# Designing a minibinder for a fungal lipid transfer protein

How does a helix grip a surface made of strands and loops? Such a surface mixes greasy side chains, which favor burial, with polar groups that give up water only at a cost unless a partner replaces it. That is the problem posed by this site on the phosphatidylglycerol/phosphatidylinositol transfer protein from Agaricales.

Target sequence: MNFLFVYTLATLFSVVFAQRAAIGFPNDGTSVTAGSKLLVEIDRGNSLSASQEVAIVIGLQSCPSSACAAPSDIMGSILYNGPFAPKLQANATFKPPHQNFTVTIPSTIAKGKAQLGVVHVSLIGAGQAPFLETFNITLNVV

Starting binder, 79 residues: SSKLQEVLQILFNAIIALEEGDEKKAEKLVKKARKLAKEGGFTIEEIKKSLEDLLSDIDDANPDFKELMDKVMKMMKEQ

In silico complex, binder last:
Amino acid sequence: MNFLFVYTLATLFSVVFAQRAAIGFPNDGTSVTAGSKLLVEIDRGNSLSASQEVAIVIGLQSCPSSACAAPSDIMGSILYNGPFAPKLQANATFKPPHQNFTVTIPSTIAKGKAQLGVVHVSLIGAGQAPFLETFNITLNVV
Amino acid sequence: SSKLQEVLQILFNAIIALEEGDEKKAEKLVKKARKLAKEGGFTIEEIKKSLEDLLSDIDDANPDFKELMDKVMKMMKEQ
């Protein structure tokens, strides 16, 4: 039985997940005010595989009384849709490559739980295979 | 912490208010941020560092934003 071999395979599996984007700011559970500007950082981890960015969509789903639906089911109000051009910033190398977006929280949104959902589309490899993922955090509208 | 991030988002809105020429809105937002920072036990120095780290790439794209950020932090200190 070779436990080192099993752990080595597990660490290689974890490296593959580093190719995905994620919300770097704000954190899950952050309180925000209706009608205010929201700074959203979307991180794209360093990857050795060739990739091309296509688009990001950012949505806000109000779900104060029930579990939020996954972004693949319900995006809510669209706050941004357009290009994604993450960059490694020379004066902030402690961060992964990222792009910041300034979005506006709808002034009419209900107070309580809301989901900030993201759709990320890219092309992977020399064959430019389309890749789509969704991810999210929960916000508290105050 | 999510309270620190709430403070940072408020200060970001204060910077935007200054950019739009609405100094009274910025003052209100700074007062709110100062209160929450005190409740959360955050020092002004911690907040300044966190805000600078958060907005580091924006400074490169908009030099006026750096000036406005410094102005907001000065207002935080003087509250």
């Amino acid at each position: 039985m070779n436990f080192l071999f099993v752990y080595t395979l597990a660490t290689l599996f974890s490296v593959v997940f580093a190719q995905r984007a994620a919300i770097g700011f704000p954190n899950d559970g952050t309180s925000v005010t209706a009608g205010s500007k929201l700074l959203v950082e979307i991180d794209r981890g360093n990857s050795l595989s060739a990739s091309q960015e296509v688009a990001i969509v950012i949505g806000l789903q109000s779900c104060p009384s029930s579990a939020c639906a996954a972004p693949s089911d319900i995006m809510g109000s669209i706050l941004y849709n357009g290009p994604f051009a993450p960059k490694l910033q020379a004066n902030a190398t402690f961060k992964p490559p990222h792009q910041n977006f300034t979005v506006t929280i709808p002034s009419t949104i209900a107070k309580g739980k809301a989901q900030l959902g993201v759709v990320h589309v890219s092309l992977i490899g020399a064959g430019q295979a389309p890749f789509l993922e969704t991810f999210n955090i929960t916000l508290n509208v105050v | 912490s999510s309270k620190l991030q709430e403070v940072l988002q408020i200060l970001f809105n204060a910077i935007i208010a200054l950019e739009e020429g609405d100094e009274k809105k910025a003052e209100k937002l700074v007062k709110k941020a100062r209160k929450l920072a005190k409740e959360g036990g955050f020092t002004i120095e911690e907040i300044k560092k966190s805000l600078e780290d958060l907005l580091s790439d924006i400074d490169d794209a908009n030099p006026d934003f750096k000036e406005l950020m410094d102005k907001v932090m000065k207002m935080m200190k003087e509250q």

All structures and outcomes here come from computer prediction, with nothing measured in the laboratory. Each mutant is made from the current lead, the best design so far, and compared with it. Mutations always refer to the binder.

## Helix 1 and the loop after helix 3

Problem: Gln9, in helix 1, rests against target Phe25, Leu38 and Leu39 and hydrogen-bonds to the Leu39 backbone. What does Q9M do?

Solution: Predicted affinity increases greatly, and this mutant becomes the current lead. Met9 gives up the hydrogen bond but adds target Pro26 to its neighbors, while binder Asp57 gains a salt bridge to target Lys95. Extra nonpolar contact may help in this sequence, though the contacts do not establish why the gain is so large.

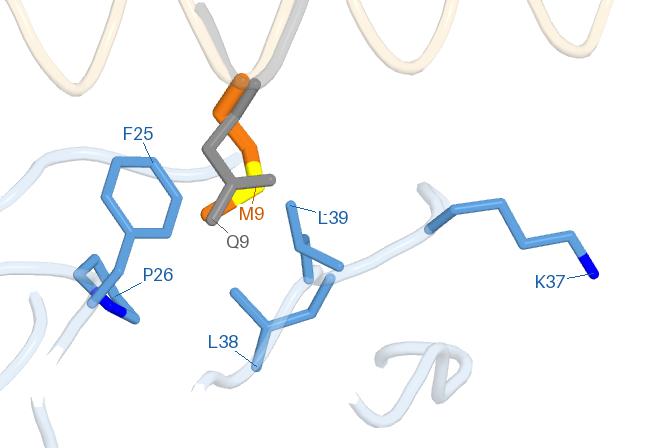
Q9M beside target Phe25, Pro26, Leu38 and Leu39, with the old side chain gray, the new one orange and target residues blue. Here and below, any dashes link polar atoms that lie close in one sampled model; the discussion ignores those that don't recur across predictions.

Problem: Asp57, in the loop, touches target Gln89, hydrogen-bonds to His98 and Asn100, and pairs with Lys95. How does the longer acid of D57E fare?

Solution: Predicted affinity decreases sharply, so Asp57 stays. Glu57 keeps the salt bridge but loses the hydrogen bonds and approaches target Glu41. The extra methylene probably carries the carboxylate away from its partners and toward a like charge.

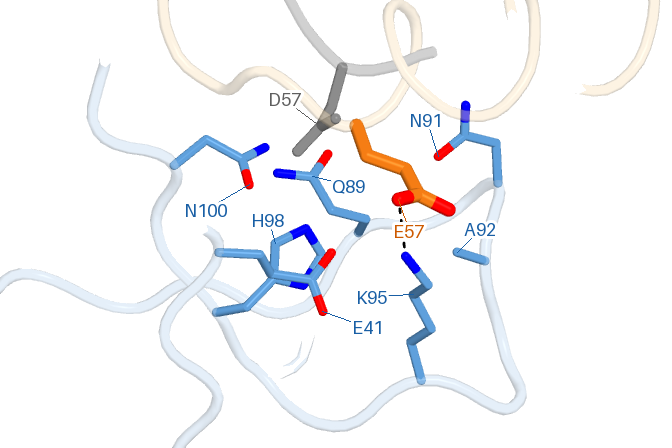
D57E among target Glu41, Gln89, Lys95, His98 and Asn100.

## Helix 1 along the target's strands and loop

Problem: Leu8 leans on target Phe25. What happens with its isomer, in L8I?

Solution: The mutation decreases predicted affinity and is dropped. Ile8 only grazes Phe25, suggesting that a side chain branched closer to the backbone covers the ring less well.

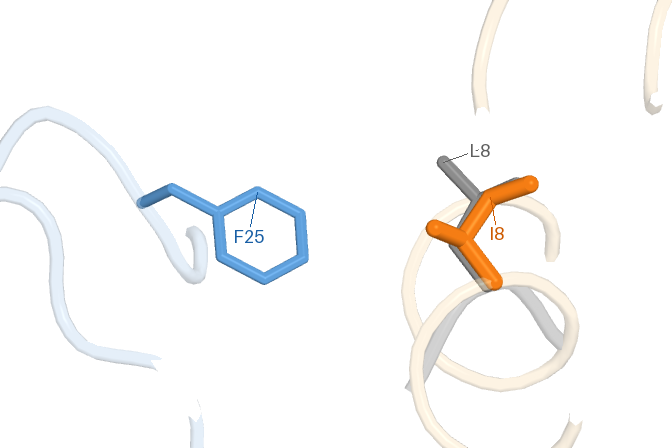
L8I next to target Phe25.

Problem: Gln5 contacts target Phe25, Pro26 and Asn27, hydrogen-bonding to both the backbone and side chain of Asn27. What follows from Q5D?

Solution: Predicted affinity increases, and Q5D joins Q9M in the current lead. Asp5 retains those contacts and also nestles against target Thr30. A short, charged acceptor may suit this loop better. The gain comes although binder Asp57 loses its salt bridge and binder Lys32 its hydrogen bond to target Thr33.

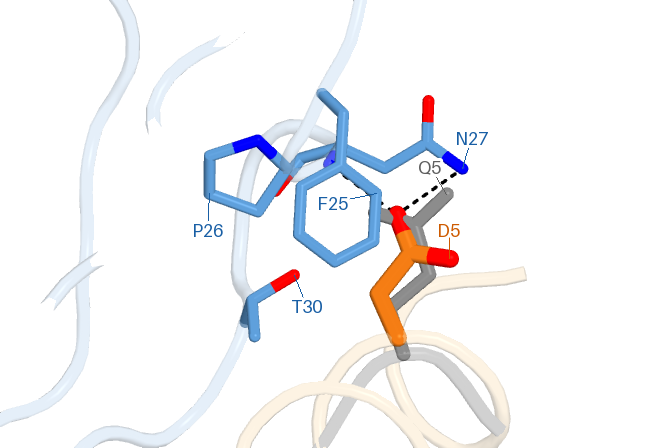
Q5D with target Phe25, Pro26, Asn27 and Thr30.

Problem: Asn13 lies against target Lys37 and hydrogen-bonds to its backbone. How does the smaller polar residue of N13S compare?

Solution: A large decrease in predicted affinity leaves Asn13 in place. The mutant cannot be positioned reliably on the target, so its contacts are unknown. One plausible explanation is that serine is too short to reach the backbone.

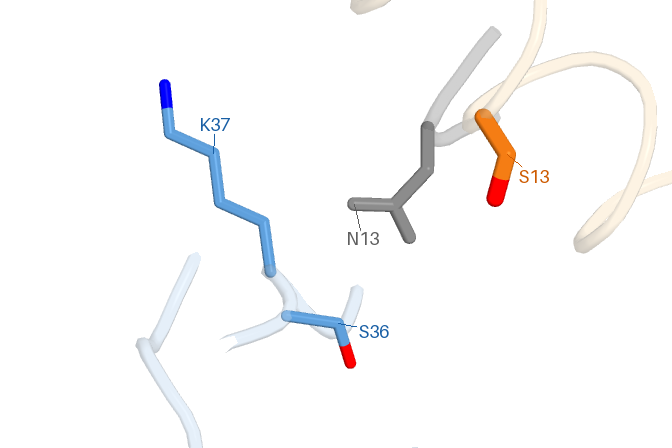
N13S near target Ser36 and Lys37.

Problem: Met9 touches target Phe25, Pro26, Leu38 and Leu39. With Asp5 now present, what does the reversal M9Q do?

Solution: Predicted affinity is about the same, and the current lead keeps Met9. Gln9 loses Pro26 but recovers its hydrogen bond to the Leu39 backbone. Methionine's earlier advantage thus seems to depend on the surrounding sequence.

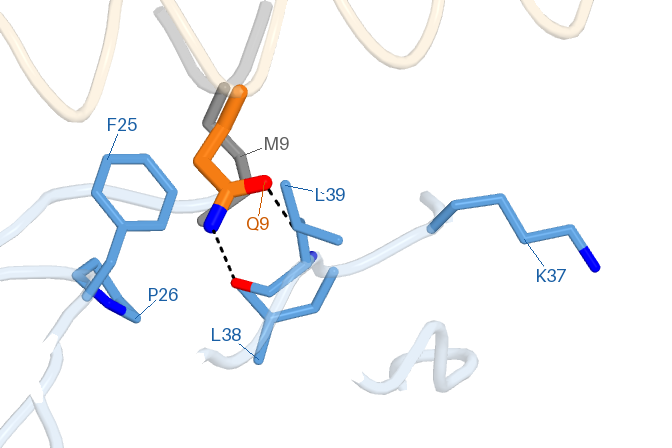
M9Q beside target Phe25, Pro26, Leu38 and Leu39.

Problem: Ser2 sits against target Gly29 and Thr30. What is the effect of removing its hydroxyl with S2A?

Solution: There is little change in predicted affinity, so Ser2 remains. Ala2 keeps only the Gly29 contact, which suggests that touching Thr30 from here adds little.

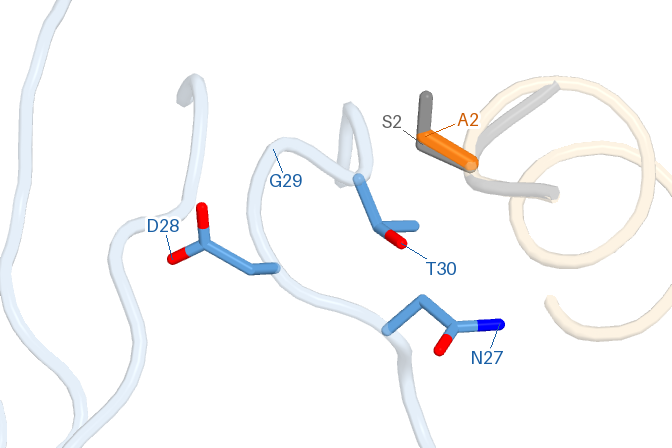
S2A by the target loop from Asn27 to Thr30.

## The end of helix 3 and its loop

Problem: Leu54 contacts target Phe25 and Leu39, and its backbone hydrogen-bonds to target Lys95. What does the larger side chain of L54W do?

Solution: Predicted affinity decreases, and leucine is retained. Trp54 keeps Phe25 and the backbone bond but trades Leu39 for target Glu41 and Lys95. The ring probably fits the nonpolar patch poorly, and the return of binder Asp57's salt bridge does not make up for it.

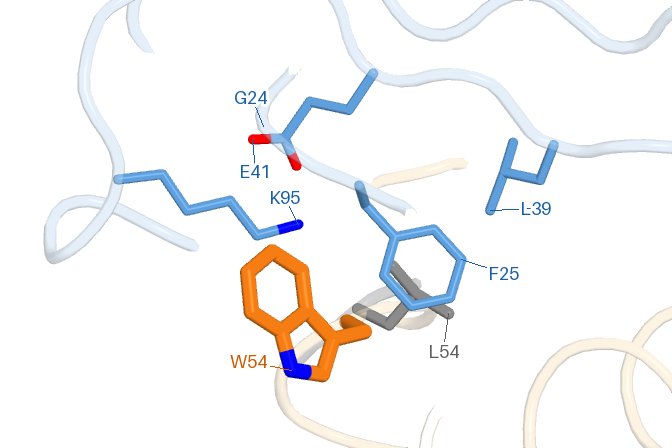
L54W among target Phe25, Leu39, Glu41 and Lys95.

Problem: Asp53 rests on target Phe94 and hydrogen-bonds through its backbone to Lys95. How does the charge reversal D53R turn out?

Solution: Predicted affinity holds roughly level, and the mutation is not adopted. Arg53 makes the same contacts, and binder Asp57 again pairs with target Lys95. A bond made by the backbone can survive a side-chain swap, which may explain the tolerance.

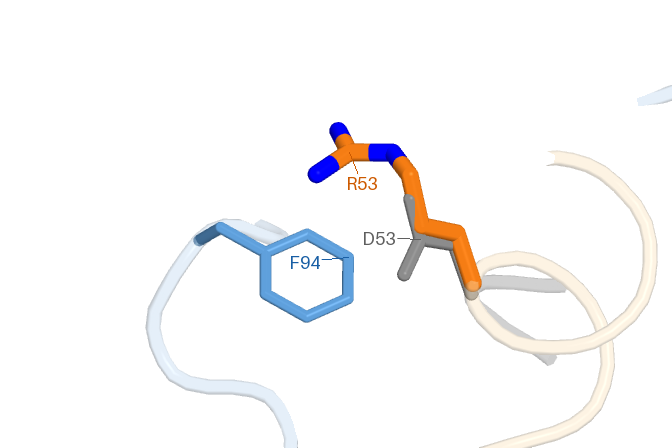
D53R next to target Phe94.

Problem: Ile58 has no consistent contact with the target. What comes of I58L?

Solution: The current lead stands, with predicted affinity essentially unchanged. Leu58 just brushes target Leu39, apparently too lightly to matter.

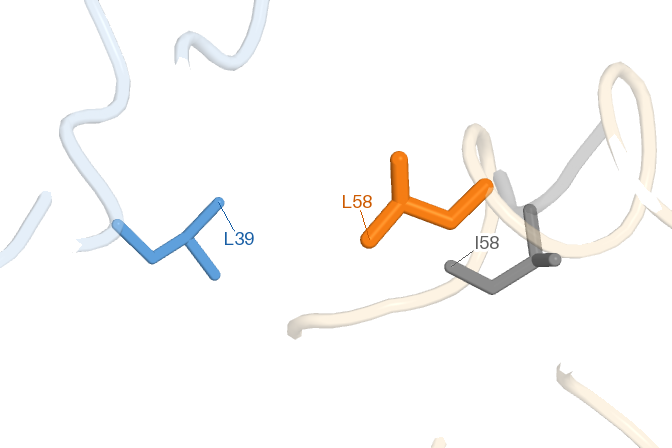
I58L near target Leu39.

## Across the interface, from rim to center

Problem: Glu6, in helix 1, touches target Ser31. What happens when E6Q removes its charge?

Solution: Predicted affinity barely moves, so Glu6 is kept. Gln6 still touches Ser31, and binder Lys32 regains its hydrogen bond to target Thr33. The charge appears to contribute little.

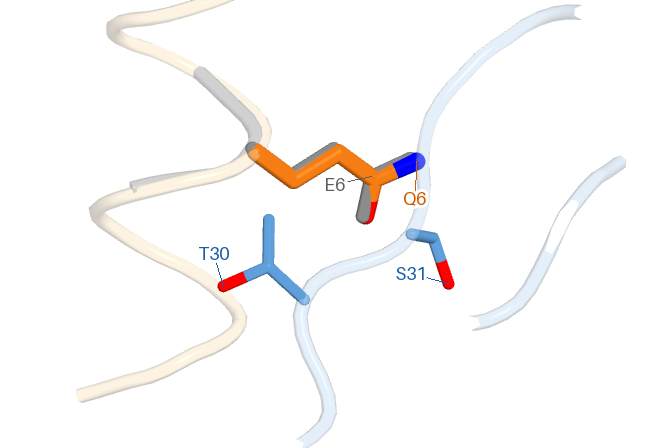
E6Q beside target Thr30 and Ser31.

Problem: Ser56, in the loop, hydrogen-bonds through its backbone to target Asn91. How does S56E compare?

Solution: No clear change in predicted affinity results, and Ser56 stays. Glu56 contacts target Gln89, Asn91 and Ala92, forms a salt bridge with Lys95 and hydrogen-bonds to His98. However, the backbone bond to Asn91 disappears, and binder Leu54 switches its own from target Lys95 to Asn100. Rearrangement and the cost of shedding water may offset the new interactions.

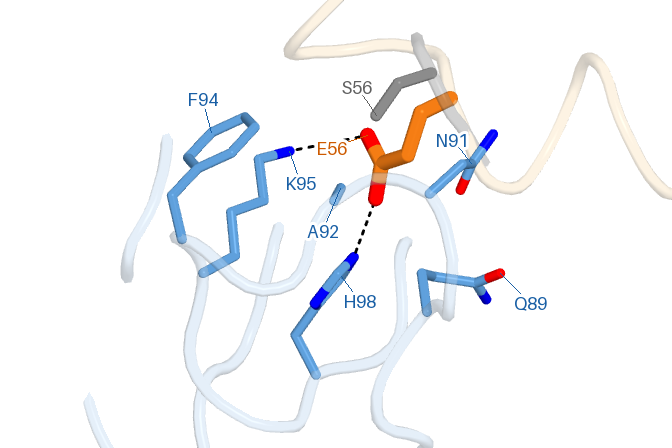
S56E among target Gln89, Asn91, Ala92, Lys95 and His98.

Problem: Met9 lies among target Phe25, Pro26, Leu38 and Leu39. What does the short amide of M9N do here?

Solution: This mutant roughly matches the current lead in predicted affinity and does not replace it. Asn9 touches Phe25 and Leu38 and hydrogen-bonds to the backbones of target Lys37 and Leu39, while binder Lys32 bonds to target Thr33. As with glutamine, backbone bonding seems able to stand in for some nonpolar contact.

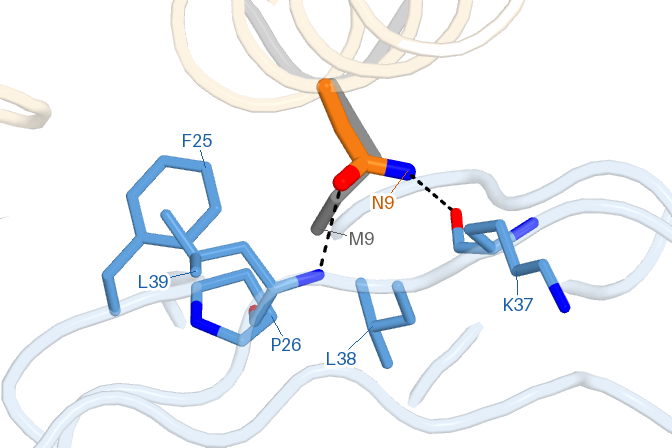
M9N with target Phe25, Pro26, Lys37, Leu38 and Leu39.

Problem: Ser1, at the binder's tip, makes only glancing contact with target Asn27. What is the effect of S1T?

Solution: Predicted affinity stays about level, and Ser1 is retained. Thr1 is just as loosely engaged, so its added methyl probably has little to bury against.

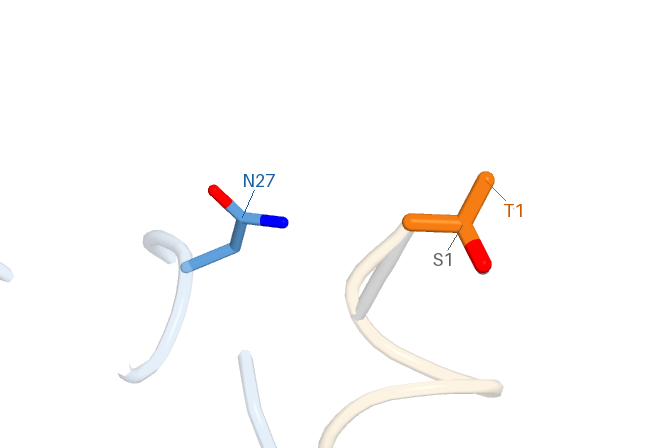
S1T near target Asn27.

Problem: Glu6 contacts target Ser31. What follows when E6G removes the whole side chain?

Solution: Little happens to predicted affinity, and the current lead is unchanged. Gly6 only skims target Thr30 and Ser31, and binder Lys32 again bonds to target Thr33. Together with E6Q, this suggests that the interface depends little on this side chain.

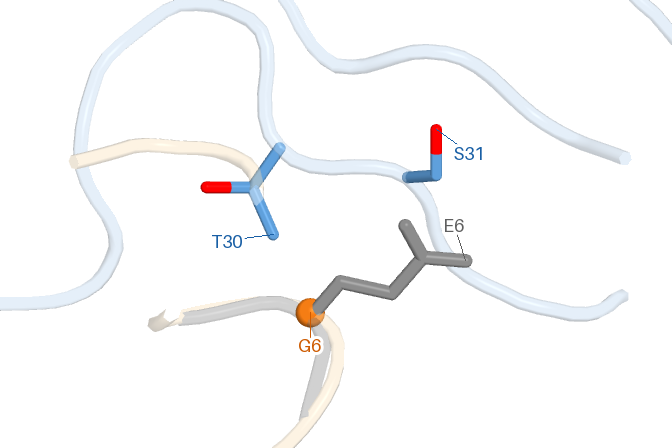
E6G beside target Thr30 and Ser31.

Problem: Phe12 covers target Leu39 and Thr102. How does the more polar ring of F12H fare?

Solution: Predicted affinity is much the same, so Phe12 remains. His12 preserves both contacts, perhaps because a flat ring is enough here. Elsewhere, binder Leu54 gains a backbone hydrogen bond to target Asn100, and binder Asp57 loses its bond to target His98.

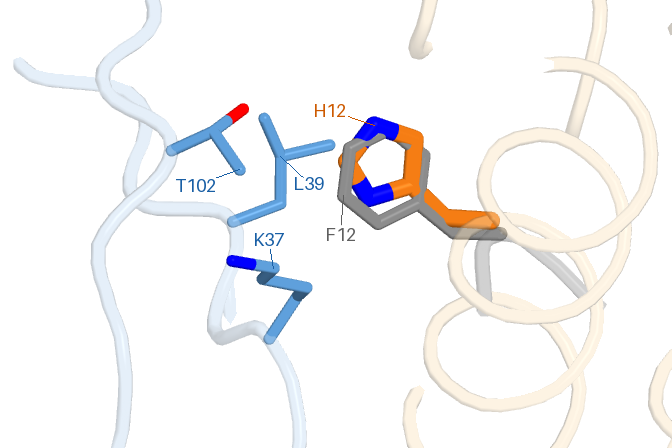
F12H with target Lys37, Leu39 and Thr102.

## The whole interface

The best design overall is Q5D/Q9M. Its predicted affinity is far higher than that of the starting binder, and its interface is modelled with confidence.

Final sequence: SSKLDEVLMILFNAIIALEEGDEKKAEKLVKKARKLAKEGGFTIEEIKKSLEDLLSDIDDANPDFKELMDKVMKMMKEQ

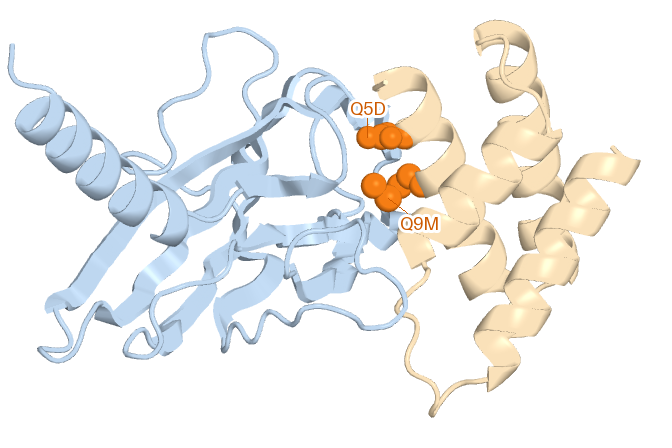
The final complex, with the target pale blue, the binder pale orange and the side chains that differ from the start as orange spheres.

The predictions favor a closely fitted nonpolar center flanked by short polar side chains. At the center, binder Leu8 covers target Phe25, and binder Leu54 spans target Phe25 and Leu39. Leucine is preferred to isoleucine at position 8 and to tryptophan at 54. Binder position 12 accepts phenylalanine or histidine against target Leu39 and Thr102. Methionine at position 9 brings a large predicted gain while Gln5 is present, but alongside Asp5, glutamine and asparagine do about as well, each bonding to the target backbone.

Around that center, the predictions favor binder Asp5 at target Asn27, binder Asn13 at the backbone of target Lys37, and binder Asp57 at target His98 and Asn100. Reach appears to matter: avoid shortening position 13 to serine, or lengthening position 57 to glutamate, which approaches target Glu41.

Binder positions 1, 2, 6, 53, 56 and 58 tolerate the substitutions tried without clear benefit, and a salt bridge to target Lys95 is no reliable sign of higher predicted affinity. The modelled priorities are to cover target Phe25 and Leu39 snugly and to give the surrounding polar groups partners of suitable length.